A nanobody against DsbC from Hydrocarboniphaga

The target was the disulphide bond corrector protein DsbC from Hydrocarboniphaga, possibly a single domain of it.

Target sequence: MLAASLMLTAACPADAGSLLKPRDSAPAILPVNDAFQLQPVLWRDGKLDISLDIAPGCYLYRDKIQVEVLEPTGLKLGRVALPPGELHQDEHFGVVRVFRQQLAVQHRVDHPPQRLRIRYQGCAEGLVCYPPQVREVTVESLR

The binder was a nanobody of 112 residues, numbered sequentially here rather than by an antibody convention.

Starting sequence: EVQLVESGGGLVQAGGSLRLSCVASGIDVEKRYLAWYRQPPGNERDWVATIFKERTYYADSVKGRFTVSRDNAKNTLYLQMNSLEPEDTATYYCWDFFLDIWGQGTLVTVSS

Predicted structure:
Amino acid sequence: MLAASLMLTAACPADAGSLLKPRDSAPAILPVNDAFQLQPVLWRDGKLDISLDIAPGCYLYRDKIQVEVLEPTGLKLGRVALPPGELHQDEHFGVVRVFRQQLAVQHRVDHPPQRLRIRYQGCAEGLVCYPPQVREVTVESLR
Amino acid sequence: EVQLVESGGGLVQAGGSLRLSCVASGIDVEKRYLAWYRQPPGNERDWVATIFKERTYYADSVKGRFTVSRDNAKNTLYLQMNSLEPEDTATYYCWDFFLDIWGQGTLVTVSS
Repeated sequence: MLAASLMLTAACPADAGSLLKPRDSAPAILPVNDAFQLQPVLWRDGKLDISLDIAPGCYLYRDKIQVEVLEPTGLKLGRVALPPGELHQDEHFGVVRVFRQQLAVQHRVDHPPQRLRIRYQGCAEGLVCYPPQVREVTVESLR
Repeated sequence: EVQLVESGGGLVQAGGSLRLSCVASGIDVEKRYLAWYRQPPGNERDWVATIFKERTYYADSVKGRFTVSRDNAKNTLYLQMNSLEPEDTATYYCWDFFLDIWGQGTLVTVSS
């Protein structure tokens, strides 16, 4: 038994302290940059990599993703192909497509962009929705 | 035309109270996801409080001191701010999620 003192460790005295604490009546609400973490934007061999990590319980609206080149002026990305996403019944917009966990986008562009403007918007499901985010970032060109 | 117009800001001593109003036109505050944000001088706009249906949410820094509410007859969103601290000094904005419309803001200054 080995198992005794151990098996019920899931209900052990260490957890008694947390069981005696009042549970939060509402879950913690992440700051927007913790809910949606834009990774460094990379360009290598004609390929632009954009990645957003999405916290558990959060999602991004597919239709709110936009990417535009700020520098050099005049460089256009064209249509950036996004993954399909998941269908979601949204309290605000009805049936929409969303991303959970991660949005990863690879886009071909022959000339390295230097700076981008990336727009995205999402929510913590059942809690709050965030305003549209606008991130102006420097692209890291890898060779 | 949708407009949100904030008012009620001003100068107040630490420990004091203020109530901000956001009068809406072109939308019904009862049906909308609405929030208060604030922008401290020289800083980014920070979330303060949200109201949607019967649900309200607050930033940790204001929990227990601030209360968001609505008056549907006056089509007005309120932010009751109690126990004000100098760190609450900011321009306060109301925001409509669905249309992404902001008010012009109202300045709150909390002096020591």

The site centred on the target's strand residues L127, V128, C129 and Y130, flanked by loop residues G126, P131 and P132. Nearby lay I29, Q121 and the stretch E91, H92, F93. Every structure and binding effect described here was computed, not measured.

The nanobody met this largely nonpolar surface with Y33 from CDR1, with F52, R55 and Y57 from CDR2, and with W95, F97, F98 and D100 from CDR3. Its framework residues Y37, W47 and W102 also made contact. Each candidate was made from, and compared with, the best design up to that point, called the parent. Changes always refer to the binder.

1. R55→W replaced the CDR2 arginine that formed a salt bridge with the target's E91. The change was predicted to destabilize the complex greatly, and the parent stayed. No reliable bound structure emerged. Tryptophan is bulky and uncharged, so a likely cause was that the glutamate had lost its positive partner.

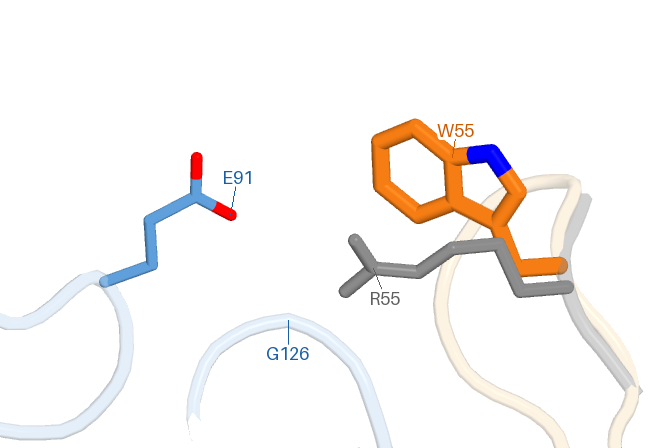
R55→W near target E91 and G126, with the old side chain gray, the new one orange and target residues blue. Here and below, any dashes link polar atoms that lie close in one sampled model; some don't hold up in repeat predictions, and the text doesn't count them.

2. F97→V/F98→P altered neighbouring CDR3 rings: F97 lay against the target's Y61, H92, F93 and C129, and F98 against F93. The modelled interaction got much weaker, and the pair was dropped. The binder could not be placed with confidence. Valine may have been too short for the space, or proline may have bent the loop, but the two effects could not be separated.

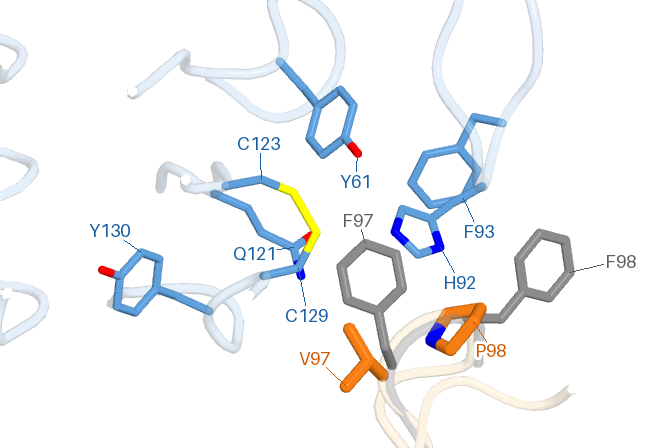
F97→V/F98→P overlaid on the parent's pose, near target Y61, H92, F93 and C129.

3. Y33→R/F52→M changed CDR1 and CDR2 together. Y33 touched the target's H92, V128 and C129 and hydrogen-bonded to the C129 backbone, while F52 rested on E91 and H92. The predicted effect was strongly negative, so the parent was kept. The binding geometry became uncertain, perhaps because flexible chains, one of them charged, had replaced flat rings around H92.

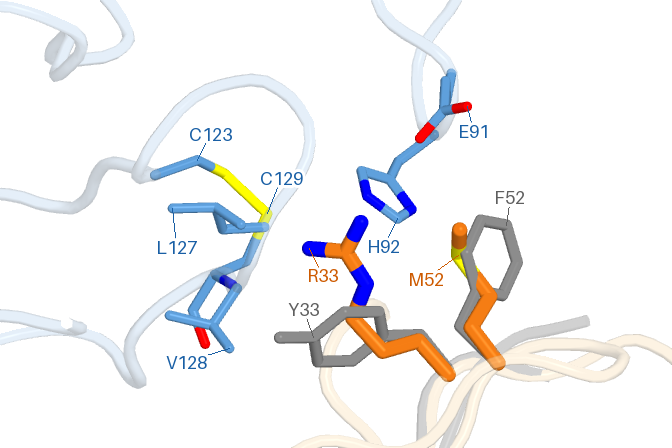
Y33→R/F52→M overlaid on the parent's pose, near target E91, H92, V128 and C129.

4. F97→Y added only a hydroxyl to the ring that sat among the target's Y61, H92, F93 and C129. This was predicted to destabilize the complex severely and was not retained. No dependable pose remained to inspect. The space probably had no room for a longer side chain, or no partner for a buried polar tip.

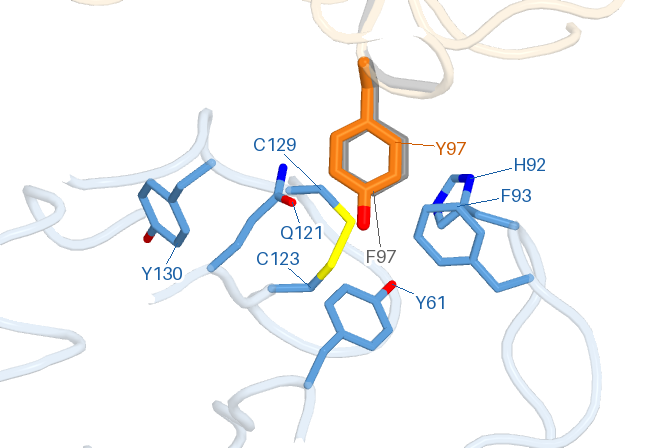
F97→Y overlaid on the parent's pose, near target Y61, H92, F93 and C129.

5. Y33→R/Y57→L/F97→S removed a ring from each CDR. Y33 and F97 both touched the target's H92 and C129, while Y57 covered I29, L127 and V128 and hydrogen-bonded to the G126 backbone. The modelled interaction became far weaker, and the parent stood. The model found no convincing arrangement. Much nonpolar surface had presumably been lost, though no single change could be blamed.

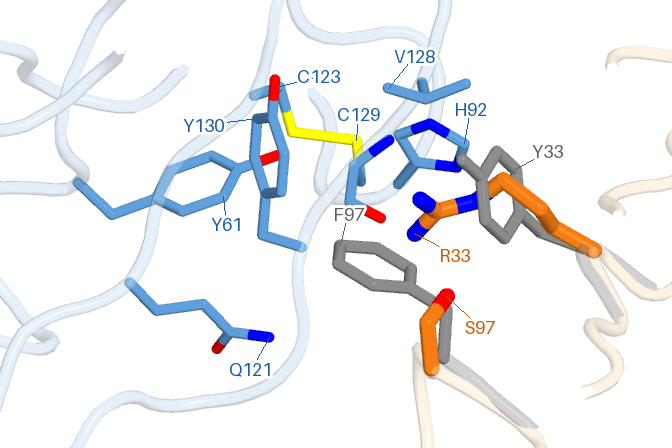
Y33→R and F97→S overlaid on the parent's pose, near target H92, V128 and C129.

6. Y57→V/F97→H shortened the side chain over the target's L127 and V128 and put a polar ring where F97 had met H92, F93 and C129. The predicted effect was heavily negative, and neither change was kept. The pose was unreliable. Valine may have covered too little of the strand, and histidine may have been costly to bury.

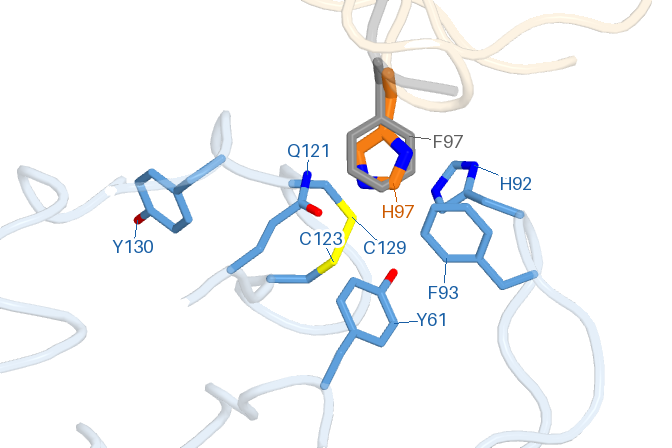
F97→H near target Y61, H92, F93 and C129.

7. Y33→P/F98→I replaced the tyrosine bonded to the target's C129 backbone and the phenylalanine beside F93. The pair was predicted to destabilize the complex markedly and was discarded. How this candidate would sit was unclear. Proline lacks the reach of tyrosine and constrains the backbone, which made it a plausible cause, although isoleucine may have contributed.

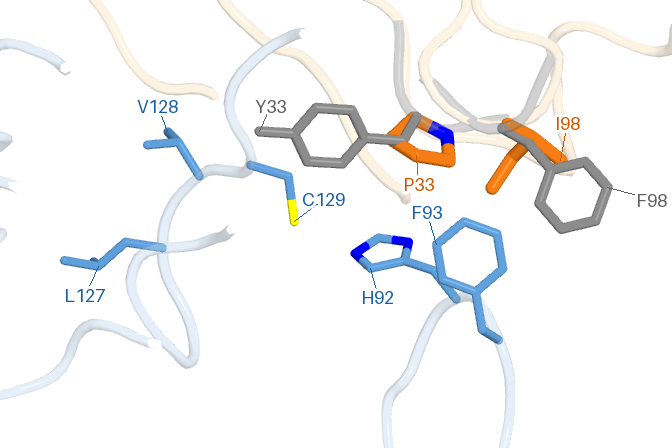
Y33→P/F98→I overlaid on the parent's pose, near target H92, F93 and C129.

8. K53→F/Y57→W changed two CDR2 residues. K53 only grazed the target's E91, whereas Y57 lay across I29, L127 and V128 and bonded to the G126 backbone. The predicted effect was about neutral, so the parent remained. F53 made no lasting contact. W57 covered the same nonpolar residues as tyrosine and hydrogen-bonded to the L127 backbone instead, suggesting that this patch could accept a different aromatic ring.

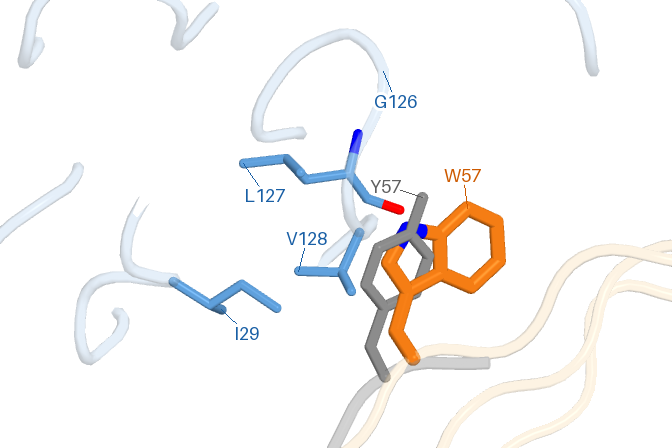
Y57→W near target I29, G126, L127 and V128.

9. F97→H/F98→W exchanged both CDR3 rings that touched the target's F93, with F97 also reaching Y61, H92 and C129. The modelled interaction weakened sharply, and the parent was unchanged. No trustworthy complex was obtained. Polarity at 97 was again a possible cause, but the extra bulk at 98 could not be ruled out.

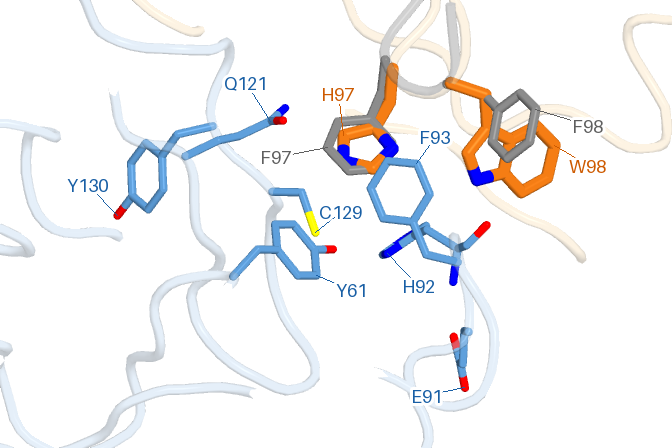
F97→H/F98→W near target Y61, H92, F93 and C129.

10. R55→V/W95→Y/F98→L altered the salt bridge partner of the target's E91, the CDR3 tryptophan against Y130 and P131, and the ring beside F93. The predicted effect was very negative, and the set was rejected. The binder's position was poorly defined. Losing the positive charge could have been enough, as R55→W suggested, and the smaller ring at 95 may have added to the cost.

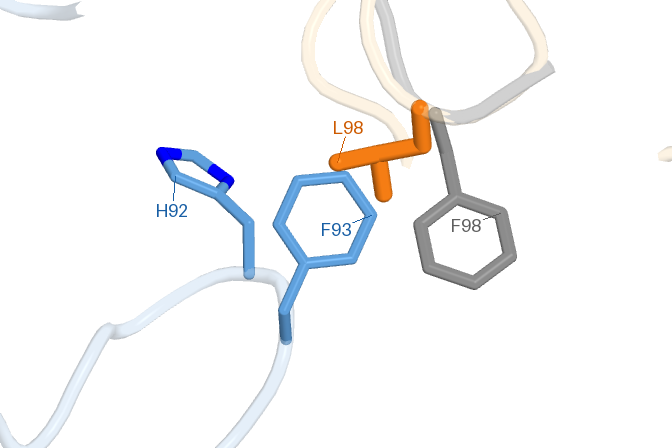
F98→L overlaid on the parent's pose, near target H92 and F93.

11. F97→Q put an amide in place of the ring among the target's Y61, H92, F93 and C129. The modelled interaction got far weaker, so phenylalanine stayed. There was no credible pose. Together with F97→Y, this suggested that the position disfavored polar groups, since glutamine gives up hydrogen bonds to water when it is buried.

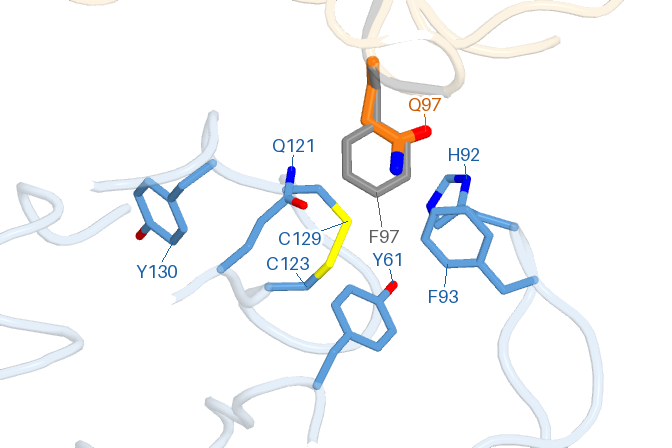
F97→Q overlaid on the parent's pose, near target Y61, H92, F93 and C129.

12. Y33→R, this time alone, replaced the ring that touched the target's H92, V128 and C129 and bonded to the C129 backbone. It was predicted to destabilize the complex greatly and was not adopted. The bound arrangement was again uncertain. A long, charged chain probably fitted poorly here, and this change could by itself have accounted for candidates 3 and 5.

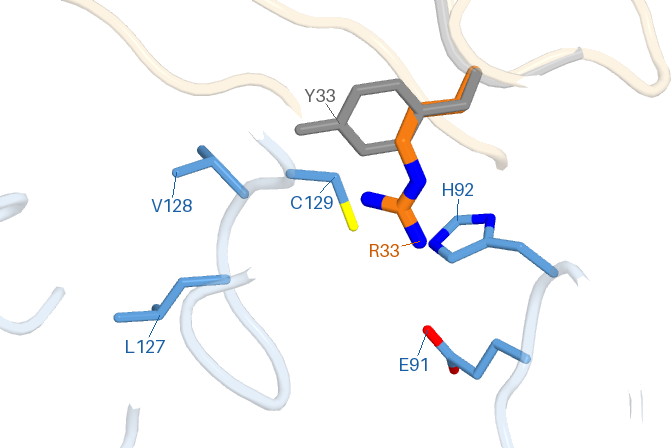
Y33→R overlaid on the parent's pose, near target H92, V128 and C129.

13. F98→L, also alone, replaced the ring whose only partner was the target's F93. The change was predicted to stabilize the complex, and this candidate became the parent. L98 still touched F93, while the binder's Y57 lost contact with the target's I29. These contacts did not explain the gain. The result did show that 98 needed no ring, and it pointed to the other changes as the trouble in candidate 10.

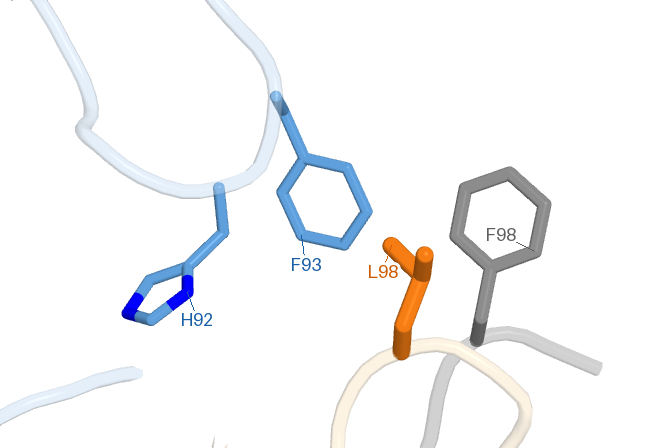
F98→L near target H92 and F93.

14. E54→T/T56→L changed the CDR2 residues on either side of R55, neither of which consistently touched the target. The modelled interaction was essentially unchanged, and candidate 13 remained the parent. The new side chains also made no steady contact, which probably explained why removing a charge and adding nonpolar surface mattered so little.

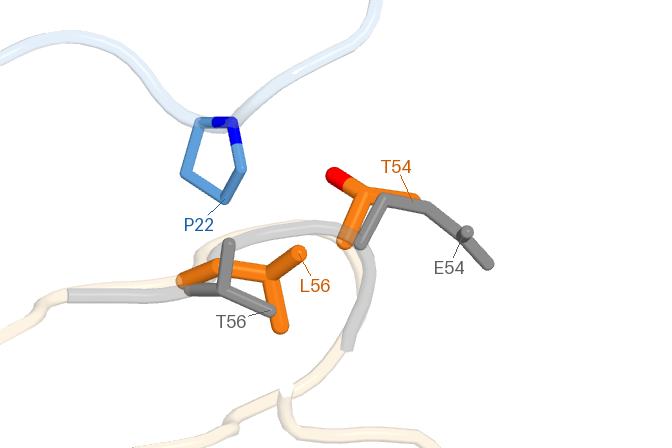
E54→T/T56→L near target P22, with the parent overlaid on the candidate's pose.

15. Y33→H/L98→S reduced the ring against the target's H92, V128 and C129 and replaced the leucine beside F93. The predicted effect was positive, and both changes passed into the new parent. H33 kept H92, C129 and the backbone hydrogen bond but let go of V128, which the binder's T50 now touched. S98 only brushed F93. Unlike arginine or proline, histidine offered a flat ring able to donate a hydrogen bond, which may have preserved the fit. Neither change could be credited alone.

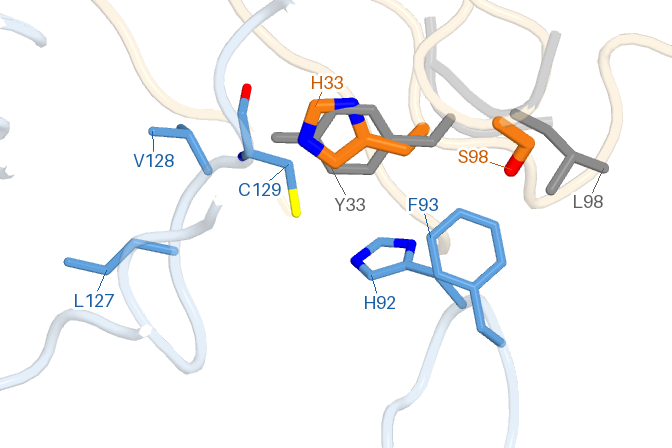
Y33→H/L98→S near target H92, F93, V128 and C129.

16. D28→I/Y57→F/F97→L changed all three CDRs. D28 had no steady contact, and Y57 touched the target's L127 and V128 and bonded to the G126 backbone. F97 met Y61, H92, F93, C123 and C129. The modelled interaction got stronger, and all three changes were kept. I28 made no steady contact either. F57 retained L127 and V128 without the hydrogen bond, and the binder's R55 now bonded to the G126 backbone. L97 kept H92, F93 and C129 but lost Y61 and C123. Leucine, fully nonpolar and longer than valine, may have filled the space adequately, though the gain could not be assigned to one change.

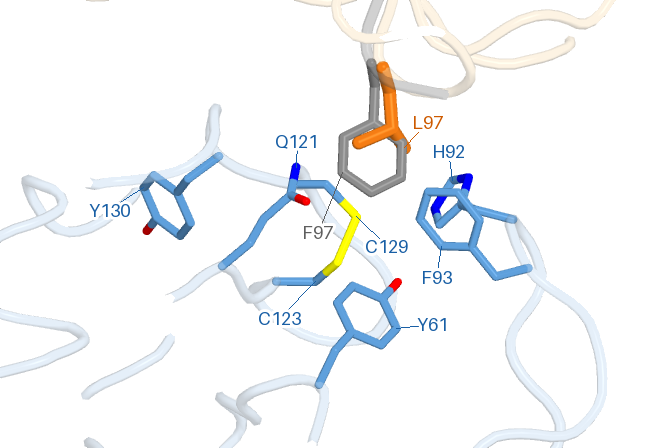
F97→L near target Y61, H92, F93, C123 and C129.

Candidate 16 was the best design overall, carrying D28→I/Y33→H/Y57→F/F97→L/F98→S. Its modelled interaction was far stronger than that of the starting design, and its interface was predicted with confidence.

Final sequence: EVQLVESGGGLVQAGGSLRLSCVASGIIVEKRHLAWYRQPPGNERDWVATIFKERTFYADSVKGRFTVSRDNAKNTLYLQMNSLEPEDTATYYCWDLSLDIWGQGTLVTVSS

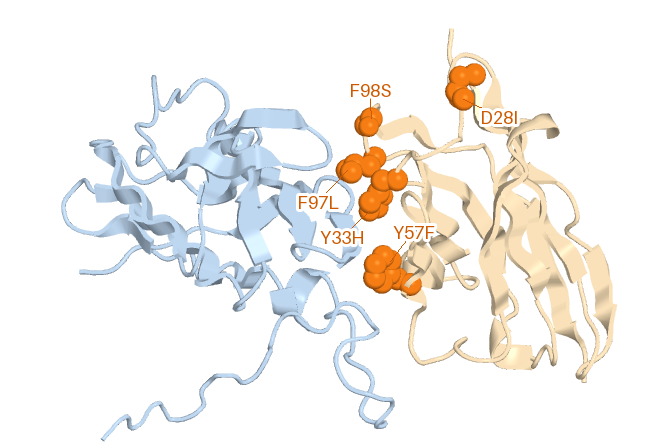
The whole final complex, with the target pale blue, the binder pale orange and side chains that differ from the start as orange spheres.

For this target, the predictions favored a nonpolar side chain at binder position 97, leucine or phenylalanine, against H92, F93 and C129. At 33 they favored histidine or tyrosine, a ring that could hydrogen-bond to the C129 backbone. They favored arginine at 55, paired with E91, and an aromatic ring at 57 over L127 and V128, where the hydroxyl was dispensable. Binder residues F52 against E91 and H92, and W95 against C129, Y130 and P131, also stayed in the interface, though neither was changed alone. The same was true of Y37 and W102 at the target's P131, W47 at I29, and D100 at P132.

Position 98 accepted leucine or serine, and the changes tried at 28, 53, 54 and 56 made no steady contact. The predictions argued most clearly against polar groups at 97, arginine at 33 and replacing the arginine at 55. Proline at 33 or 98, valine at 97 and aliphatic chains at 57 fared poorly too, but only alongside other changes, so the case against them was less certain.